WYL domain-containing protein: nanobody substitution rounds

Target, a WYL domain-containing protein from Pseudomonadota (possibly one domain of it): MGQDHLRLAIRLERRLYLHYRDAGGRVSQRVVWPFALVYFEQARVLMAWCEQRGDFRNFRADRIAQAELQEDRYPRRRRALLQALRRTRDDAGHSLLPETDSIDR

Starting nanobody, numbered sequentially along the chain shown: EVKLVESGGGLVQPGGSLRLSCAASGSLLDFFIIGWYRQTPGKQRDLVADIIILLSPRYGDSVKGRFTISRDNTKNTVYLQMNSLKPEDTAVYYCYGRLDSDEGYWGQGTQVTVSS

Folding the sequences together gives this model.
């Protein structure tokens, strides 16, 4: 259930409502703009802009208790979100990665 | 409890190499950003290198080409390989990580001294 919603939200560029338990054990509800799902052998990590924090965040997929796809699209393209994250890294003078729907590492 | 522990510092001659390790008490995948800073007395901590998932590593200008950051998610450890060391690399090196909860964590630091 949750994995299908993660990929769909990325593909459709829609807001995703998350019921999330962080690494410190705190429970929260968040509305996020997911733009990548990265696969590691140990876990999957959702990369998104978090509306509540006004900043980029990573979410462990195994720590998402509930993910609800919203009808509204978020107001940025996935590529623009990734580019904005890269610009925070002071590496804009080099190359940007190609546009992707999902990235496996 | 989130904890970062550095190791691998020491005394080395100019032109030498050293590898620092930073062991996380939990999963490295819980960190949005993790990396290394260094500090000389009387100065602010300066970025050495850091990693965000999906992005190329970032390096400070003075270490680019000589230092390499890497991560081992199975051992929950981040490494800093330091080659072609110079006296100006002498500093306390700190591991730094920021969780998905916006909390930043610093290790206690490990001294690197480059001297003939």
């Amino acid at each position: 259930m949750g994995q299908d919603h993660l990929r769909l939200a990325i593909r459709l560029e829609r807001r995703l409502y998350l019921h999330y338990r962080d690494a410190g054990g705190r429970v929260s509800q968040r509305v996020v703009w997911p733009f990548a799902l990265v696969y590691f052998e140990q876990a999957r990590v959702l990369m998104a802009w978090c509306e509540q924090r006004g900043d980029f965040r990573n979410f462990r997929a195994d720590r998402i208790a509930q993910a609800e796809l919203q009808e509204d699209r978020y107001p940025r393209r996935r590529r623009a979100l990734l580019q904005a994250l890269r610009r925070t890294r002071d590496d804009a003078g080099h190359s940007l990665l190609p546009e992707t729907d999902s990235i496996d590492r | 409890e989130v904890k970062l522990v550095e190791s691998g510092g020491g005394l080395v001659q100019p032109g030498g190499s050293l590898r620092l390790s930073c062991a996380a008490s939990g999963s490295l995948l819980d960190f949005f950003i993790i990396g290394w800073y260094r500090q000389t007395p009387g100065k602010q901590r300066d970025l050495v290198a850091d990693i965000i998932i999906l992005l190329s590593p970032r390096y400070g200008d003075s270490v680019k080409g000589r230092f390499t950051i890497s991560r081992d998610n199975t051992k929950n450890t981040v490494y800093l390989q330091m080659n072609s060391l110079k006296p100006e690399d002498t500093a306390v090196y700190y591991c730094y990580g920021r969780l998905d909860s916006d909390e930043g964590y610093w290790g206690q630091g490990t001294q690197v001294t480059v001297s003939s």

Every structure and every outcome below is computed, not measured, so read each effect on binding as a prediction.

Round 1 makes two substitutions, D50S in CDR2 and D102Q in CDR3. In the starting design D50 forms a salt bridge with target R89, while D102 packs on target R57 and pairs with its charge. The double change is predicted to be beneficial, and it becomes the best design so far. S50 has no steady contact, but the side chain of Q102 hydrogen-bonds to the backbone of target R53 and packs on that residue. The binder also shifts: L29 now reaches target V45, and the backbones of L29 and F31 bond to target N58. These new contacts may repay the two lost charge pairs, though neither substitution is tested alone.

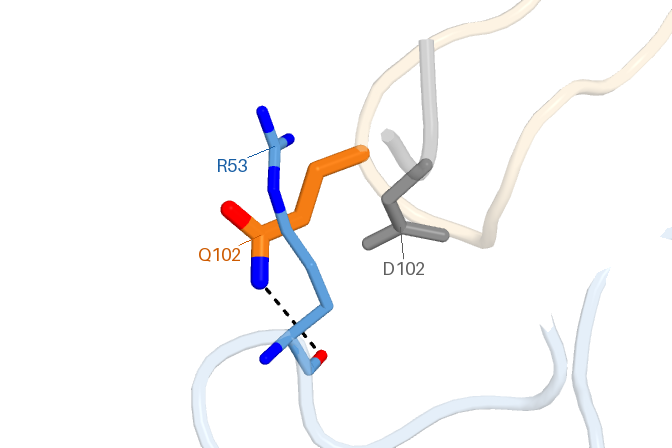
Close-up of D102Q near target R53, with the old side chain in gray (old binder laid onto the new pose), the new one in orange and the target in blue. These views use one predicted model apiece and draw its polar contacts as dashes; the text goes by what most predictions agree on, which may be fewer bonds.

Round 2 combines F31H in CDR1, I53W in CDR2, and Y96I and S101N in CDR3. F31 bonds to target N58 through its backbone, I53 packs on target V38, F40, V45 and M47, Y96 only grazes target A92, and S101 packs on target D55 and bonds to it through its backbone. By the score the variant is far inferior, and round 1's design stands. The model gives no placement it can trust, so there are no new contacts to read. One possible reason is that tryptophan is too bulky for the greasy patch that holds I53.

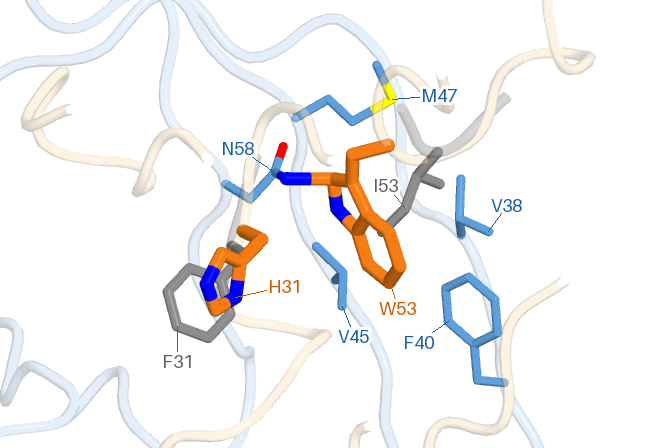
Close-up of I53W and F31H, with target V38, F40, V45, M47 and N58.

Round 3 again carries I53W, now with L29P in CDR1 and L55I and S56R in CDR2. L29 packs on target F40 and V45 and bonds to N58 through its backbone. L55 lies on target L85, R86 and R89, and the backbone of S56 bonds to R89. This set is predicted to be strongly deleterious and is dropped. Again the modelled pose is too uncertain to interpret. I53W is common to both of these rounds, which makes it a suspect, but the other three changes are not cleared.

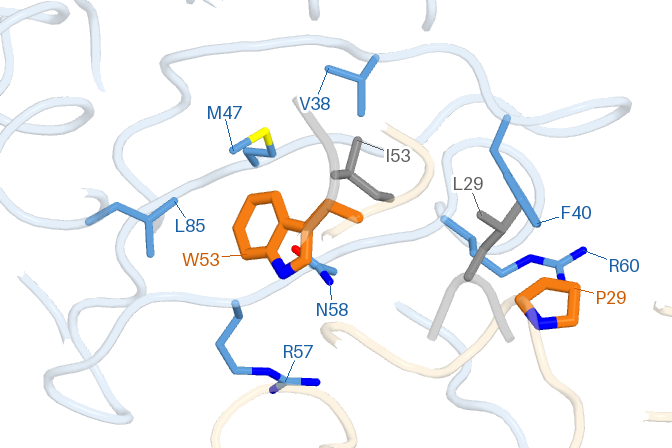
Close-up of I53W and L29P, with target V38, F40, M47, R57, N58, R60 and L85.

Round 4 substitutes R58K in CDR2 and L99Y, D100Y and S101K in CDR3. R58 packs on target R89 and D90 and forms a salt bridge with D90. D100 pairs with target R53 and R57, L99 lightly touches F56 and R57, and S101 sits against D55. The result is far inferior by the score, so the best design so far is unchanged. No reliable pose comes out of the modelling. D100Y removes a negative charge that faces two target arginines, which may account for part of the drop.

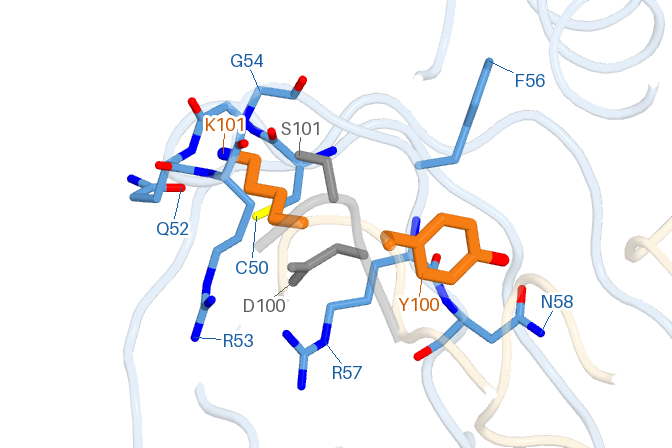
Close-up of D100Y and S101K, the variant laid onto the earlier design's pose, with target C50, E51, Q52, R53, G54, F56, R57 and N58.

Round 5 tries F31Y and F32H in CDR1, P57A in CDR2 and S101N in CDR3. F32 packs on target M47, F56, N58 and L85. F31 uses its backbone to bond to N58, P57 brushes R89, and S101 holds D55. The combination is predicted to be much worse than the best design so far, which stays in place. With no dependable pose, the contacts cannot say why. S101N also appears in round 2, so it may contribute, but neither round isolates it.

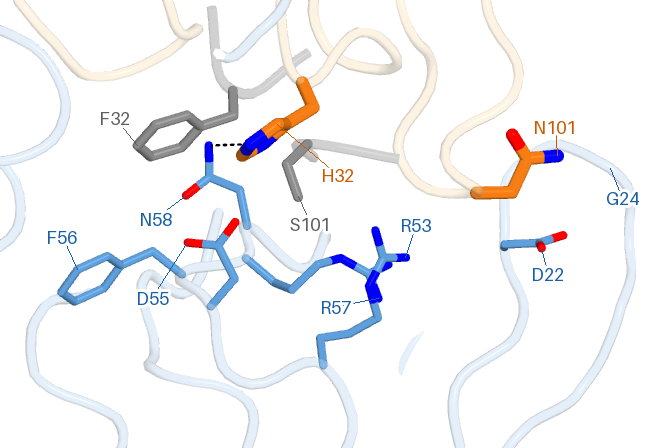
Close-up of F32H and S101N, with target D22, G24, R53, D55, F56, R57 and N58.

Round 6 pairs I52D in CDR2 with R98N in CDR3. I52 packs on target L85 and R89. R98 forms a salt bridge with target D55, and its side chain also bonds to S95 and to the backbone of G93. The pair is predicted to be highly deleterious and is not kept. The variant's pose is not trustworthy. Placing a charged aspartate beside the greasy L85 is one plausible cost, although R98N could matter as much.

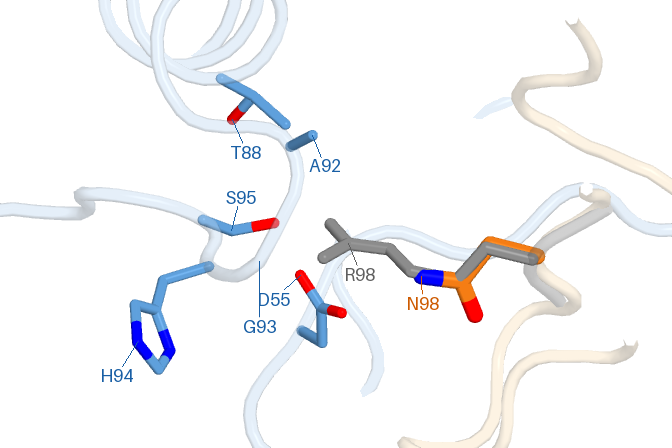
Close-up of R98N, the variant laid onto the earlier design's pose, with target D55, T88, A92, G93, H94 and S95.

Round 7 introduces L29Y, D30F and F32T in CDR1 and R58N in CDR2. L29 lies on target F40 and V45, D30 pairs with R63, F32 covers M47, F56, N58 and L85, and R58 pairs with D90. The set is inferior by the score, though not drastically, and is set aside. Y29 keeps its neighbors and adds target A43. F30 packs on R60 and R63, T32 on F56 and R57, and N58 on R89. Two salt bridges go, as do the bond from S27 to R60 and the packing of L55 on L85. These scattered losses may outweigh the added aromatic contact.

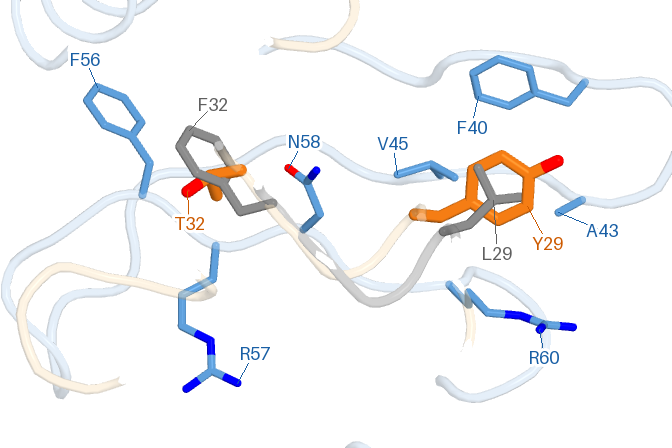
Close-up of L29Y and F32T, with target F40, A43, V45, F56, R57, N58 and R60.

Round 8 has two CDR2 substitutions, L55F and R58Q. L55 packs on target L85, R86 and R89, and R58 sits on R89 while pairing with D90. Together they are predicted to be far worse, and the best design so far is retained. F55 still packs on L85 and R86, and Q58 still packs on R89. The charge pair with D90 is gone, and R98 loses its bonds to G93 and S95. Uncharged glutamine cannot replace that salt bridge, a likely part of the cost.

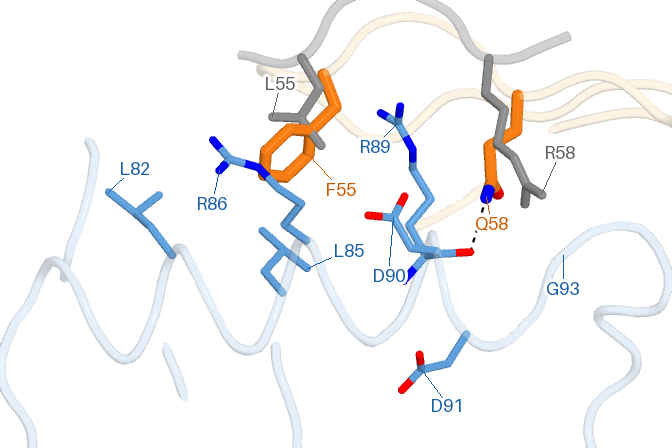
Close-up of L55F and R58Q, with target L82, L85, R86, R89, D90, D91 and G93.

Round 9 joins D30N in CDR1 to S56N in CDR2. D30 forms a salt bridge with target R63, and S56 bonds to R89 through its backbone. The outcome is strongly deleterious by prediction, and neither change is carried forward. No confident placement is found. The known contacts do not explain so large a fall, since only one salt bridge is clearly at stake.

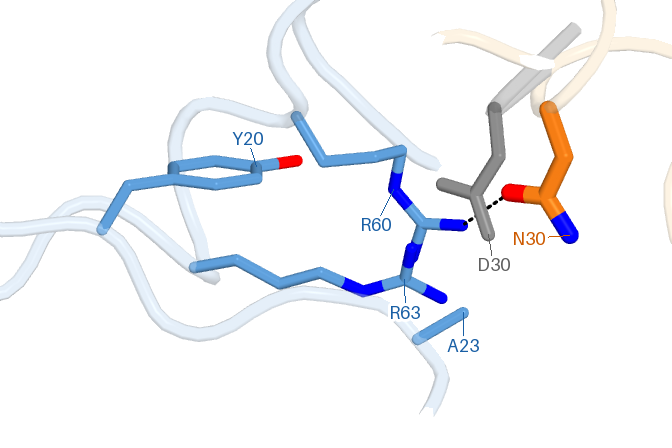
Close-up of D30N, with target Y20, A23, R60 and R63.

Round 10 puts I53H in CDR2 together with L99A in CDR3. I53 occupies the patch of target V38, F40, V45 and M47, while L99 makes only light contact with F56 and R57. The score places this variant far below the best design so far, which remains round 1's. The pose is again unresolved. Histidine is more polar than isoleucine and probably suits this greasy patch poorly.

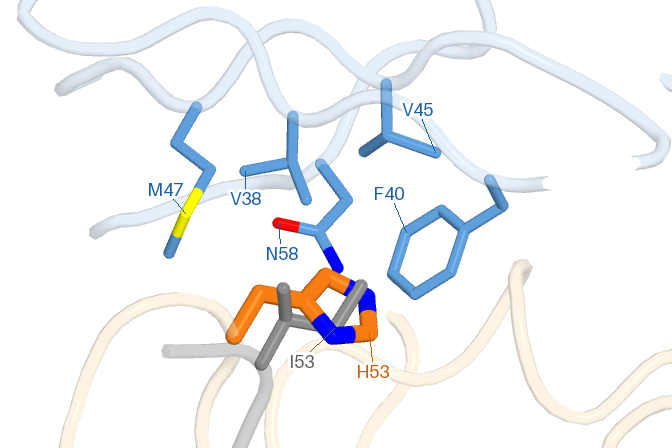
Close-up of I53H, with target V38, F40, V45, M47 and N58.

Round 11 brings back two substitutions seen earlier in other company, F32T in CDR1 and L55F in CDR2. F32 packs on target M47, F56, N58 and L85, and L55 on L85, R86 and R89. This pair is far superior by the score and becomes the best design so far, keeping S50 and Q102. T32 touches only F56 and R57, but F55 now packs on L82 as well as L85 and R86. I33 also gains target T88, and D100 packs on R57. The larger aromatic ring of F55 may cover more of the greasy helix surface, although the pair is not split.

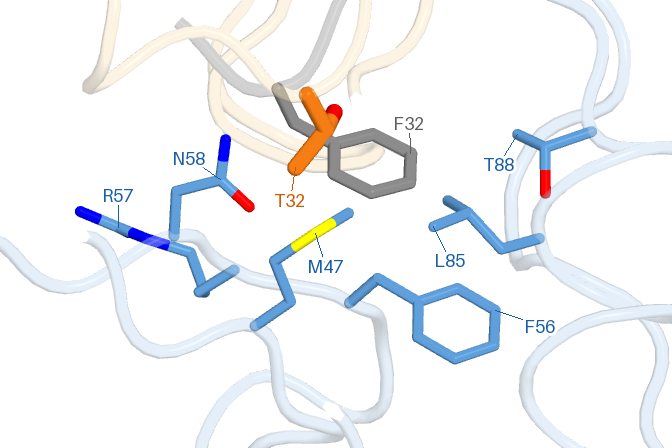
Close-up of F32T, with target M47, F56, R57, N58, L85 and T88.

Round 12 changes I53P in CDR2 and E103T in CDR3. In the new best design I53 packs on target V38, F40 and M47, and E103 forms salt bridges with R53 and R57. The double substitution is predicted to be severely deleterious, so round 11's design stands. P53 keeps all three neighbors, whereas T103 has no steady contact. Bonds from S27 to R60, from L29 to N58 and from R98 to G93 also vanish. Losing the negative charge opposite two arginines is a reasonable suspect, but I53P may share the blame.

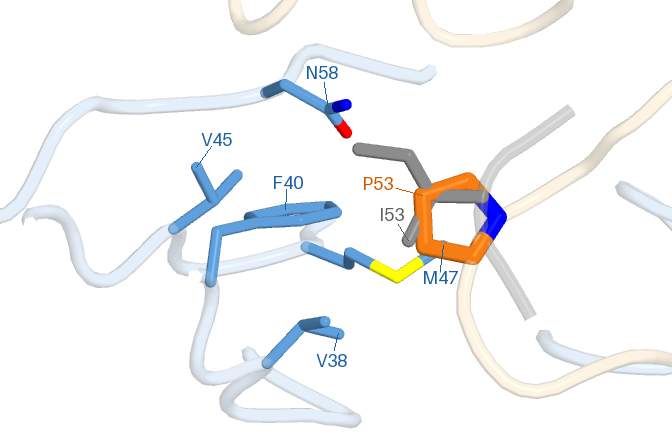
Close-up of I53P, with target V38, F40, V45, M47 and N58.

Round 13 places phenylalanine at two greasy positions, L29F in CDR1 and I53F in CDR2. L29 packs on target F40 and V45 with a backbone bond to N58, and I53 packs on V38, F40 and M47. The variant is much inferior by the score and is discarded. Its pose cannot be relied on. Both new side chains are hydrophobic, so polarity is an unlikely cause; their bulk may be the trouble.

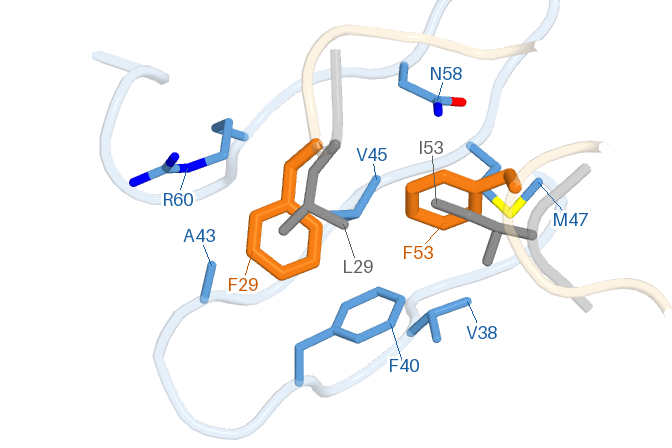
Close-up of I53F and L29F, the variant laid onto the earlier design's pose, with target V38, F40, A43, V45, M47, N58 and R60.

Round 14 tests R58N in CDR2 with S101K in CDR3. R58 now lies near the like charge of target R89. S101 bonds to D55 through both backbone and side chain, bonds to H94, and packs on G93 and H94. The pair is predicted to be neutral, and the best design so far is not replaced. N58 packs on R89 and bonds to D90. K101 keeps the backbone bond to D55 and reaches the backbone of G54, but gives up H94 and G93. Relief of the charge clash at R89 may be offset by such losses.

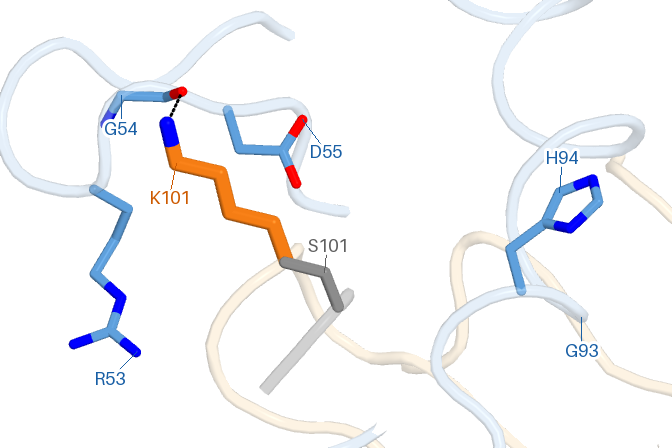
Close-up of S101K, with target R53, G54, D55, G93 and H94.

Round 15 repeats S101K alongside L54I in CDR2. L54 packs on target V38 and M47, and S101 has the contacts just described. The score barely separates this variant from its parent, which is kept. I54 holds M47 but loses V38, while K101 again bonds to the backbone of G54 and packs on G54 and D55. Isoleucine is as greasy as leucine and similar in size, which fits so small an effect.

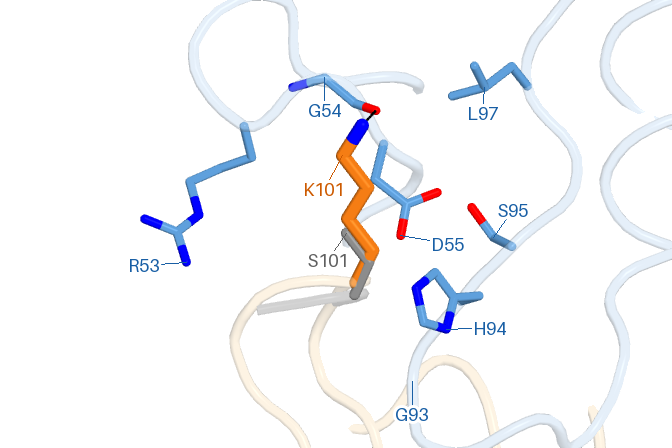
Close-up of S101K, with target R53, G54, D55, G93, H94, S95 and L97.

Round 16 combines D30V in CDR1, S50D and R58N in CDR2, and L99M in CDR3. D30 pairs with target R63, S50 touches nothing steadily, R58 sits near the like charge of R89, and L99 grazes F56 and R57. The set is predicted to be beneficial and replaces the best design so far. V30 packs on R60, D50 restores the salt bridge with R89, N58 packs on R89, and M99 still makes only light contact. R98 loses its bonds to D55 and G93, and E103 keeps R57 but not R53. A negative charge facing R89, with no positive one beside it, is the likeliest gain, though the four changes are not separated.

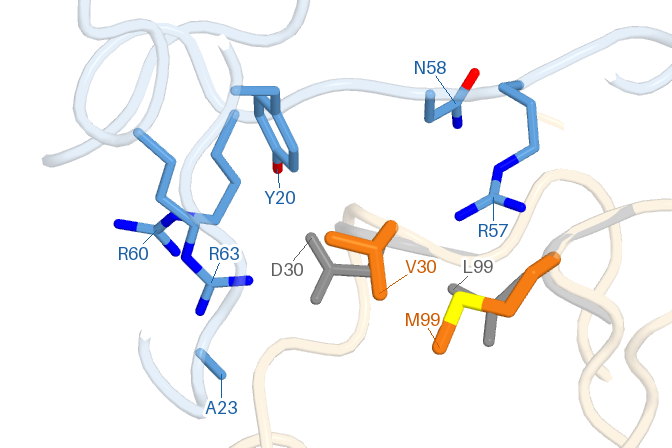
Close-up of D30V and L99M, with target Y20, A23, R57, N58, R60 and R63.

Round 16's design is the best overall and is predicted to be far superior to the start. It differs by D30V, F32T, L55F, R58N, L99M and D102Q, with D50 back in its original form.

Final nanobody: EVKLVESGGGLVQPGGSLRLSCAASGSLLVFTIIGWYRQTPGKQRDLVADIIILFSPNYGDSVKGRFTISRDNTKNTVYLQMNSLKPEDTAVYYCYGRMDSQEGYWGQGTQVTVSS

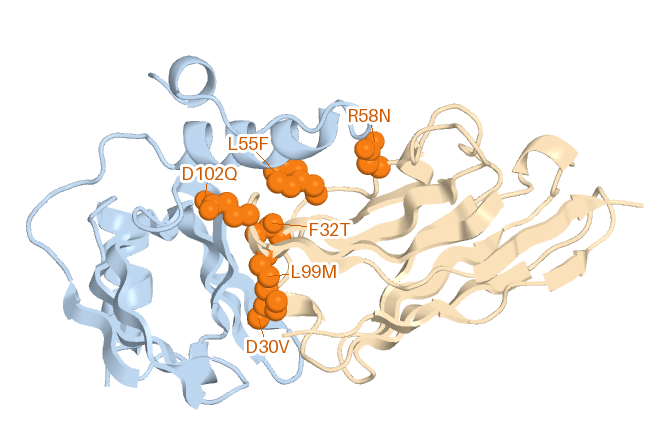
The whole final complex, target in pale blue and binder in pale orange, with the side chains that differ from the start as orange spheres.

The predictions favor a binder that matches two kinds of surface on this target. The greasy strand patch of V38, F40, V45 and M47 wants medium-sized aliphatic side chains: L29, I53 and L54. Keep I53, because every set that replaced it, with W, H, P or F, fell far behind, although never as a single change. At position 54, isoleucine looks tolerable. On the helix, F55 covers L82, L85 and R86 in the best designs, but it failed beside R58Q, so its setting matters. I52 also belongs here, and aspartate there is a risk.

The target's arginines favor acidic partners: D100 and E103 for R53 and R57, and D50 for R89. Avoid giving up the charge at 100 or 103, with the caution that each was tested only in combination. Position 50 is less strict, since serine was also part of an improved design. N58 rests on R89 without adding a like charge, and Q102 can hold the backbone of R53. S101 tolerates lysine, while both sets containing asparagine there did badly. Position 30 is unsettled: valine sits in the best design, yet asparagine and phenylalanine came in losing sets.